The target is a RES domain-containing protein.

Target sequence: MNKNFKEKFKDIKPIVLECICYRAISKEYADPLSTGGSKKVSGRWHIKGEFNALYLSGSKKVCIEELKRRVDDETIIEGLFNIFEIEINVSKILDLTSKENLKILEVDENDLLSGSVYELNEVDLPNNLAKAAYELGFEGILVKSATSAGNNIVLFPANKLKVSKIEVKK

Starting binder: MAELPDDEAEAERIARRAFRDGPGLDPRNLELVAAVRAYFDDDGEFFFFRYRRLNAPEPDLFFRVPVDDDEDER

Modelled complex:
Amino acid sequence: MNKNFKEKFKDIKPIVLECICYRAISKEYADPLSTGGSKKVSGRWHIKGEFNALYLSGSKKVCIEELKRRVDDETIIEGLFNIFEIEINVSKILDLTSKENLKILEVDENDLLSGSVYELNEVDLPNNLAKAAYELGFEGILVKSATSAGNNIVLFPANKLKVSKIEVKK
Amino acid sequence: MAELPDDEAEAERIARRAFRDGPGLDPRNLELVAAVRAYFDDDGEFFFFRYRRLNAPEPDLFFRVPVDDDEDER
Repeated sequence: MNKNFKEKFKDIKPIVLECICYRAISKEYADPLSTGGSKKVSGRWHIKGEFNALYLSGSKKVCIEELKRRVDDETIIEGLFNIFEIEINVSKILDLTSKENLKILEVDENDLLSGSVYELNEVDLPNNLAKAAYELGFEGILVKSATSAGNNIVLFPANKLKVSKIEVKK
Repeated sequence: MAELPDDEAEAERIARRAFRDGPGLDPRNLELVAAVRAYFDDDGEFFFFRYRRLNAPEPDLFFRVPVDDDEDER
């Protein structure tokens, strides 16, 4: 790995996020905060076997648009998925929506948003950024959605600070 | 509905069997009306099936089957 993201992260100020987020999850899961699926697979922002991730959307619209992009049958979406509101208050977040931070990291925004987890090497960059952030104790990352409707928030539950809050609103 | 690739066709048979063995629904009364394959960063890859019921004015049924490829731990 030629880029040492951990060294560059020293120049990045973490942010605080206090907001309502959204998660679409299969109706088969009883716990809206389950990360059992992320234990079984790698995703764009986590690596199977190394750490788990909770993938959240910054708005309901982003949540639905992300789901529709993957499942192009709206009736299947309604039949198999629940959407939950999740209140968060988290204080050590790596902001990858910041042009200043991306410049410090020497990362092109388009490289974060492109590629498919089905394709070899298409998610090496997001995976490496997420791994470095996880290992440095960040609670998660904030990144733009590929839908251009808003942002996604990816949390690392193993790094949750005692003072932080992640709660299902119901 | 177009013919499914072999792995998806096997998953589709699993879905029909699940409706037979669980709620006791006769597969002959289930018409496959949609099939989708999708990957989720936090859940993995699944085949998704939607069925119309031919013998009753009931809502469509839905089922997902994992794409069983490299799910095992290293």

Every structure and outcome here is a computational prediction, and nothing comes from an assay.

We begin with the binder substitution D72E, at a loop aspartate that only grazes the target's K48. Predicted binding is essentially unchanged. The glutamate finds no lasting partner, and the starting design remains the reference, our best so far.

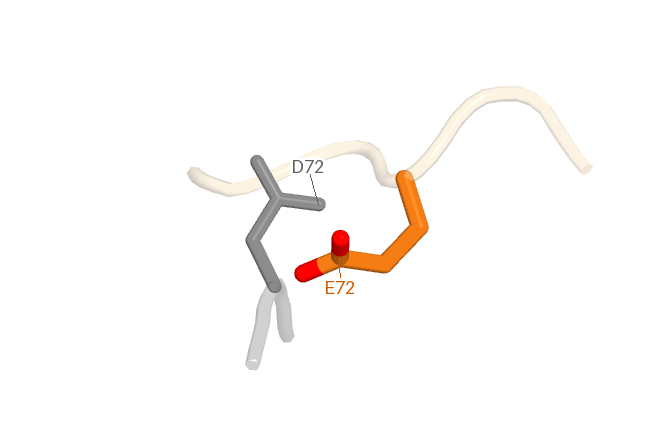
D72E, with the old side chain in gray overlaid on the new in orange; target residues, otherwise blue, are too distant to appear. Here and below, any dashes link polar atoms that lie close in one sampled model; the text goes by what most predictions agree on, which may be fewer bonds.

Round two is R64M, in the binder's third strand, where the arginine forms a salt bridge with the target's E28. The modelled interaction gets much weaker. No reliable bound arrangement emerges, probably because neutral methionine cannot replace the charge pair.

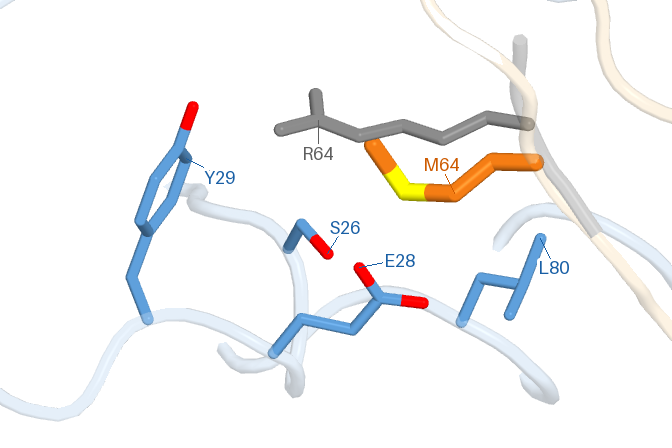
R64M beside target residues S26, E28, Y29 and L80.

On the same strand, F62S replaces a ring that rests against the target's T75, I76, G79 and L80. This is predicted to impair binding severely, and the binder's placement becomes uncertain. Small, polar serine presumably cannot cover that largely nonpolar helical patch.

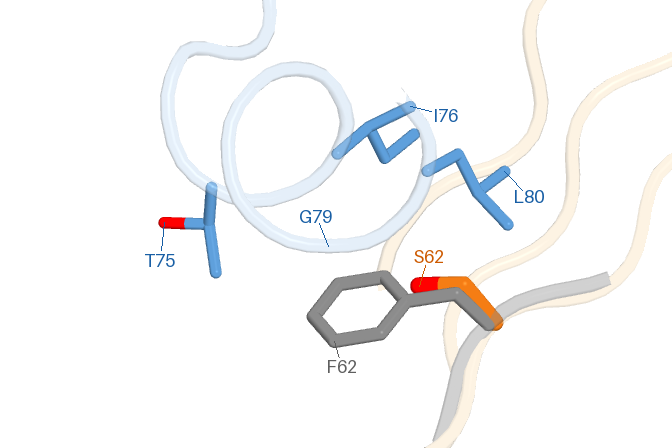
F62S on the earlier pose, with target residues T75, I76, G79 and L80.

Next comes F40H+R74S. The binder's F40, in strand one, sits among the target's L67, R70, V71 and F81, while its terminal R74 has no regular partner. The predicted effect is strongly negative, with no dependable pose. Putting polar histidine into a greasy site is the likelier cause, though neither substitution is tested alone.

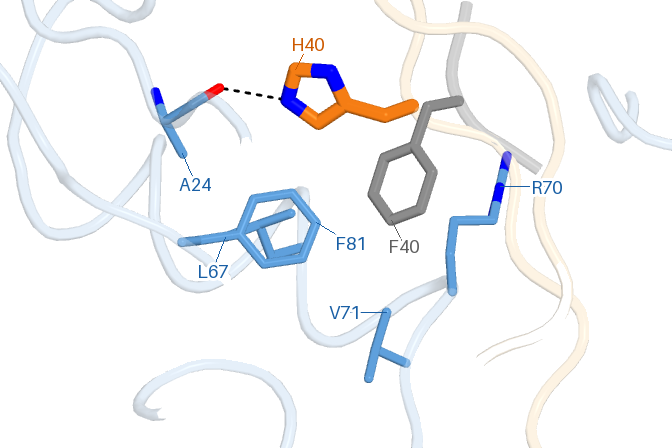
F40H among target residues L67, R70, V71 and F81.

Round five is A2T+F63A. The binder's A2 lies in a loop without stable target contact, and its F63, in strand three, just brushes the target's L80. The pair is predicted to improve binding and becomes the reference. Neither new residue engages the target any further. Elsewhere, binder R64 gains contact with target S26, and binder D42 loses a backbone hydrogen bond to target S38. These shifts do not clearly explain the gain.

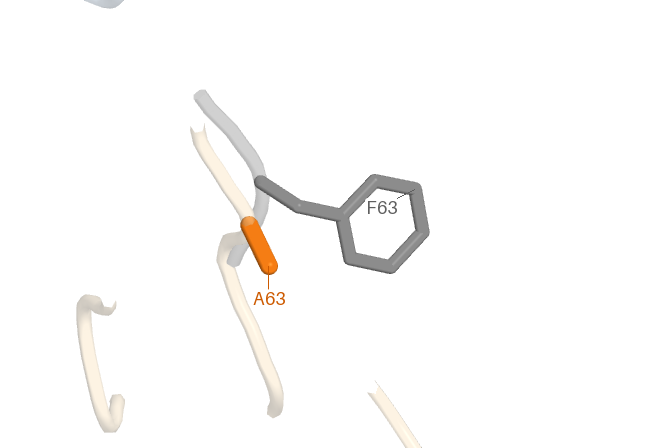
F63A, with no target residue near enough to draw.

M1Q changes the binder's first residue, which makes no consistent contact. The predicted effect is neutral, so the reference stays. Glutamine finds no partner either, suggesting that this end contributes little.

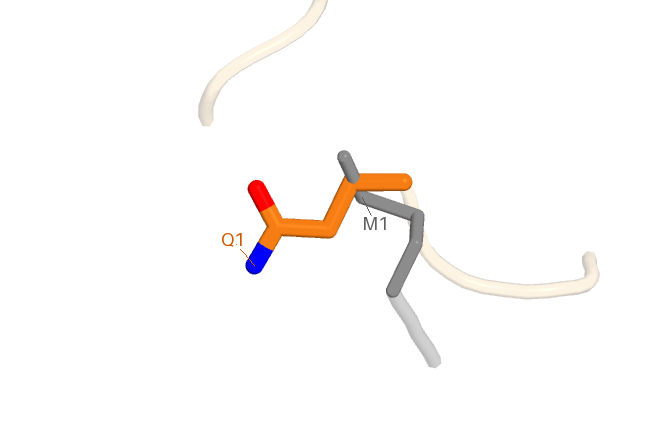
M1Q, with no target residue within drawing range.

Now consider D42E+E45D. The binder's loop residue D42 pairs with the target's R23 and leans on its Y55, while E45, in binder strand two, now hardly reaches target Y118. The modelled interaction gets weaker. Yet E42 keeps both partners, and D45 packs against Y118 and hydrogen-bonds to it. The contacts leave this loss unexplained, although the altered side-chain lengths might strain the fit.

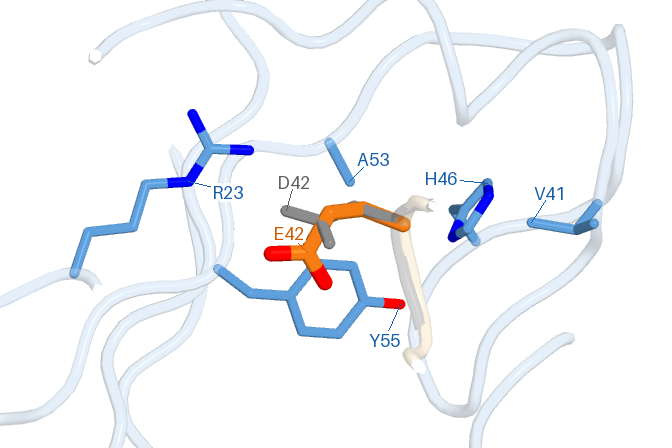
D42E with target residues including R23, H46 and Y55.

Round eight tries R64M on the current reference, whose arginine touches the target's S26, bridges to its E28, and both packs and hydrogen-bonds with its Y29. The predicted effect is negative. This time the binder keeps a defined pose, with methionine against S26 and E28, but packing apparently cannot make up for the polar bonds.

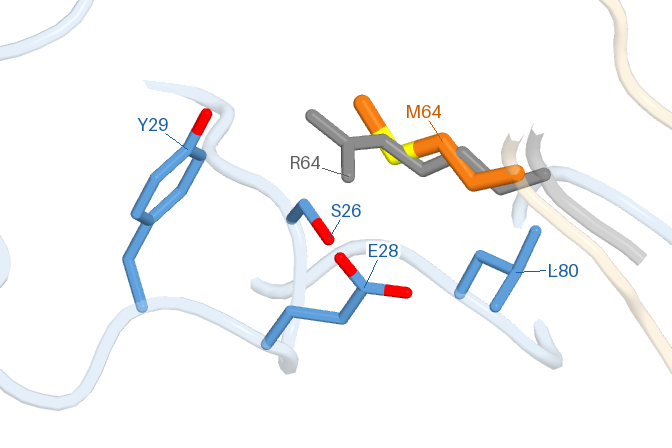
R64M and the target's S26, E28, Y29 and L80.

In strand two, F48L replaces a ring lying against the target's I76, L80 and F81. The modelled interaction gets stronger, and we carry this forward as the reference. Leucine keeps I76 and L80 and trades F81 for target V71. Binder F40 also exchanges target L67 for V71, and binder D42 recovers its backbone bond to target S38. A smaller hydrophobic side chain may let the sheet settle more comfortably.

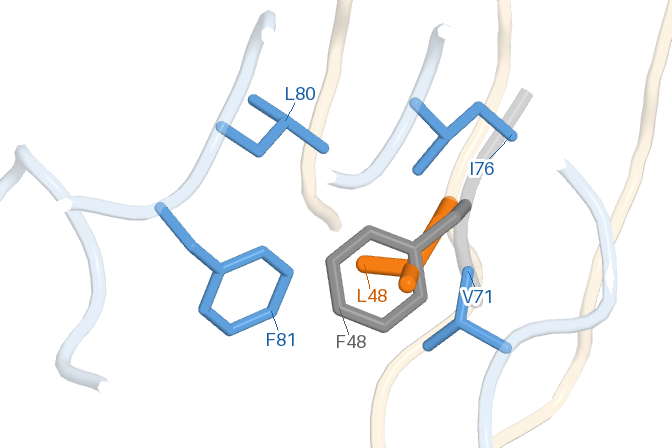
F48L against target residues V71, I76, L80 and F81.

Round ten applies R64M to this design, where the arginine packs and hydrogen-bonds with target S26 and pairs with target E28. The substitution is predicted to impair binding. Methionine reaches the target's S26, L80 and F81, but the added nonpolar contact seems a poor exchange for the salt bridge.

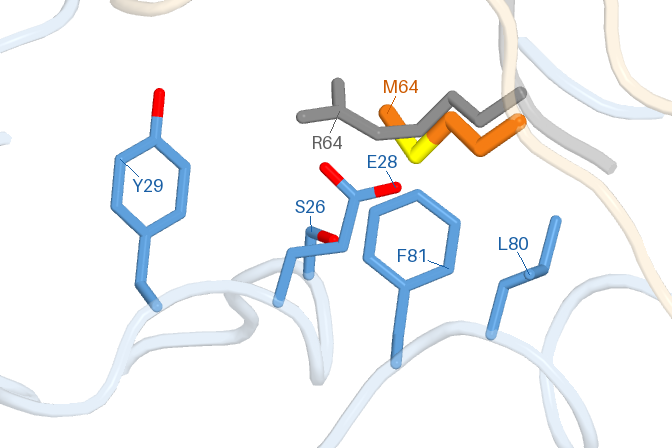
R64M surrounded by target residues S26, E28, Y29, L80 and F81.

R53Y+A63F alters a strand-two arginine with no lasting contact and an alanine that skims the target's L80. The modelled interaction becomes far weaker. Y53 stays unengaged, F63 still only skims L80, and binder R64 loses its packing against target S26. That mirrors round five and hints that a bulky residue 63 disturbs its neighbour, but both rounds include a second substitution.

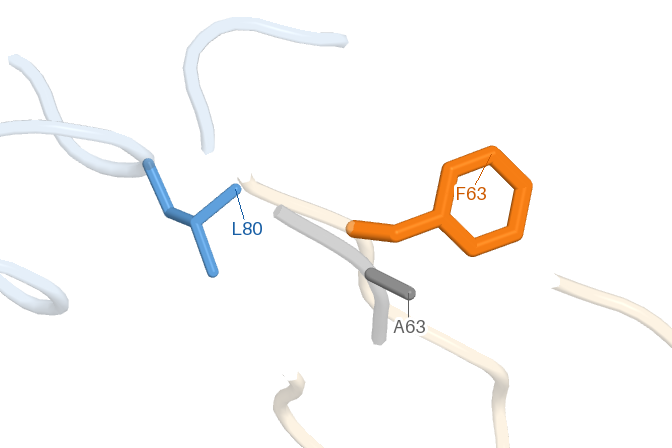
A63F near the target's L80.

Round twelve, L4P+R64M, takes a loop leucine with no steady partner together with the arginine that holds the target's S26 and E28. The predicted effect is negative. Proline makes no stable contact, methionine again meets the target's S26, L80 and F81, and binder F40 loses target V71. The missing salt bridge could be explanation enough.

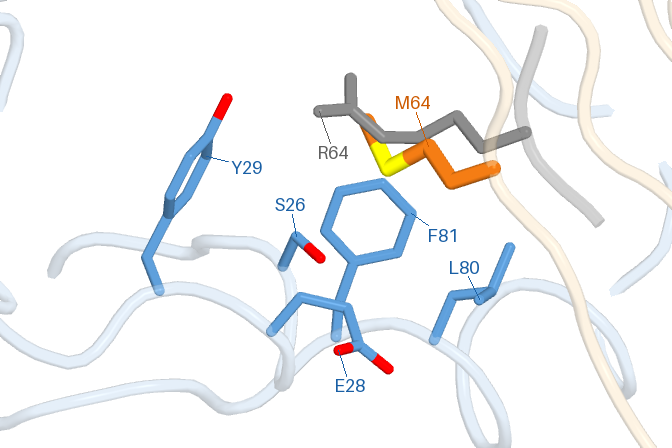
R64M with the target's S26, E28, L80 and F81.

With F46H+R64M, the same arginine, bound to target S26 and E28, changes alongside an unengaged ring in strand two. This combination is predicted to impair binding. Histidine picks up no partner and methionine packs as before, so the lost charge is again the main suspect.

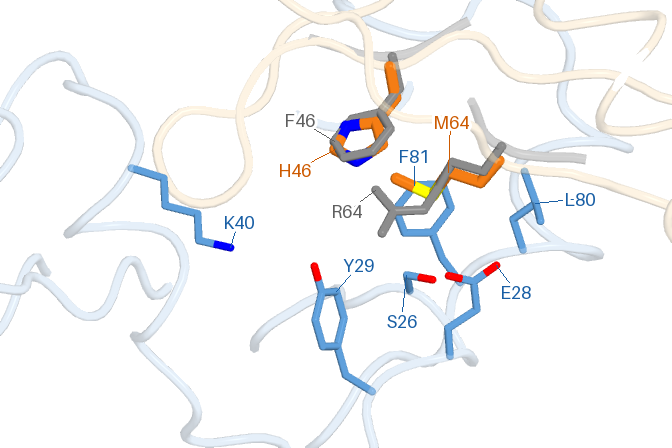
F46H+R64M with target residues including S26, E28, K40 and L80.

Round fourteen is D43L+R50M, both in strand two. The binder's D43 lies against target Y29 and hydrogen-bonds to it; its R50 forms a salt bridge with the target's D73 and rests on T75 and I76. The predicted effect is large and negative, and the binder cannot be placed reliably. Losing these polar anchors is a plausible cause, though we cannot divide the blame.

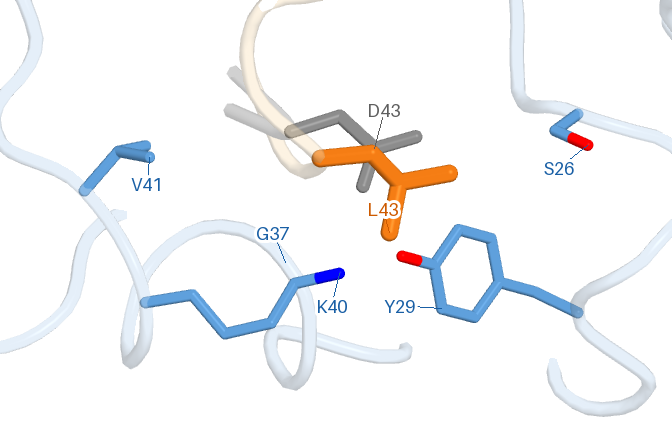
D43L on the earlier pose, near target residues S26, Y29 and K40.

Then we have L48F+F62Y. The leucine contacts the target's V71, I76 and L80, and the phenylalanine covers its T75, I76, G79 and L80. The modelled interaction weakens sharply. Both new rings keep those partners, and F48 adds target F81. However, binder F40 swaps target V71 for L67, while binder A34 and D42 lose their links to target D73 and S38, respectively. Undoing round nine probably accounts for part of the loss, and the tyrosine hydroxyl may add to it.

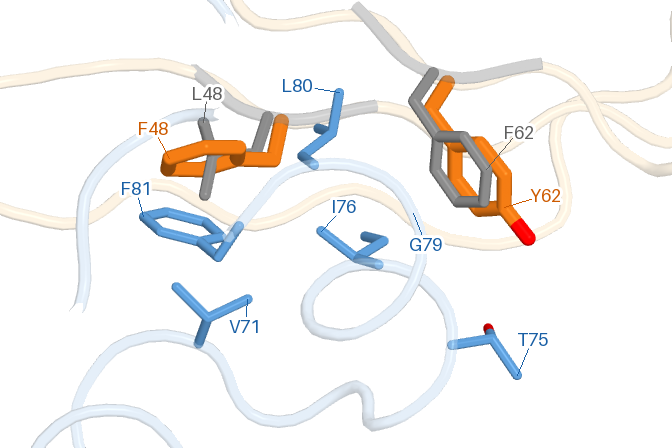
L48F+F62Y against target residues V71, T75, I76, G79, L80 and F81.

F62R changes only the ring covering the target's T75, I76, G79 and L80. It is predicted to impair binding greatly, leaving no convincing pose. Taken with the serine result, this suggests that the patch needs a nonpolar face, which a long, charged side chain supplies poorly.

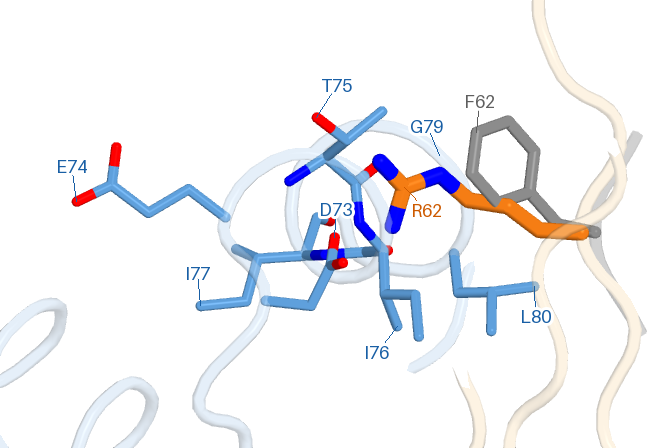
F62R on the earlier pose, with target residues including T75, I76, G79 and L80.

Round seventeen is Y39F+D60P. The binder's Y39, in strand one, hydrogen-bonds to the backbone of target S42, touches target L120, and bonds through its own backbone to target R70. Binder D60, in a loop, only grazes target T75. The predicted effect is positive, giving us a new reference. F39 keeps the R70 bond, gives up S42 and L120, and lies against the target's V117 and Y118, while P60 remains marginal. The plain ring may suit that nonpolar surface, or proline may stiffen the loop; the two are not separated.

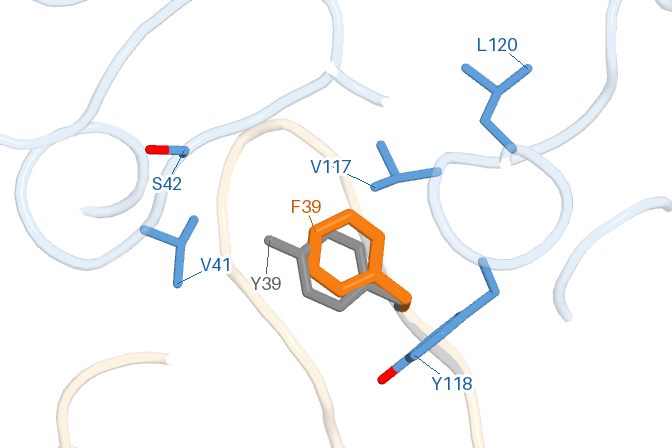
Y39F with target residues V41, S42, V117, Y118 and L120.

The best design overall therefore carries A2T+Y39F+F48L+D60P+F63A. It is predicted to bind far better than the start, with a confidently modelled interface.

Final binder: MTELPDDEAEAERIARRAFRDGPGLDPRNLELVAAVRAFFDDDGEFFLFRYRRLNAPEPPLFARVPVDDDEDER

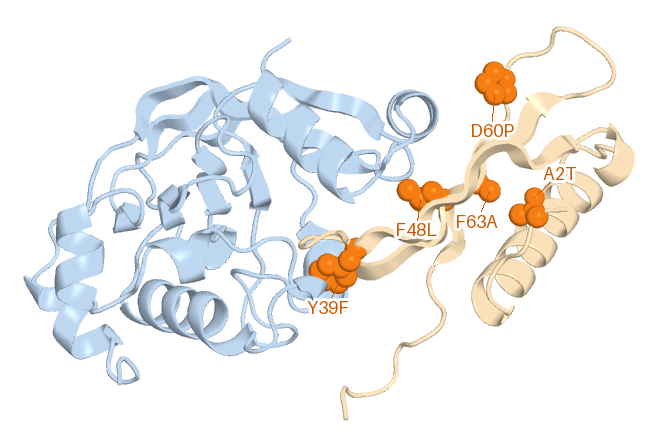
The final complex, with the target in pale blue, the binder in pale orange and the substituted side chains as orange spheres.

So what does this target want? The predictions favor a sheet that presents nonpolar side chains to the target's V71, I76, L80 and F81, with phenylalanine at binder positions 40 and 62 and leucine at 48. Phenylalanine at 39, facing the target's V117 and Y118, and alanine at 63 also appear favorable, though each arrives as part of a pair.

Around that core, the predictions favor complementary charges. The clearest case is binder R64 opposite target E28. The best design also keeps R50 against target D73, and D41, D42 and D43 against the target's R70, R23 and K40, respectively, although their individual contributions are untested.

What the predictions advise against is a small polar or charged residue at binder position 62, the larger ring at 48, and trading the charge at 64 for hydrophobic contact. Less directly, they also argue against histidine at 40, resizing the acids at 42 and 45 together, and making both 43 and 50 nonpolar.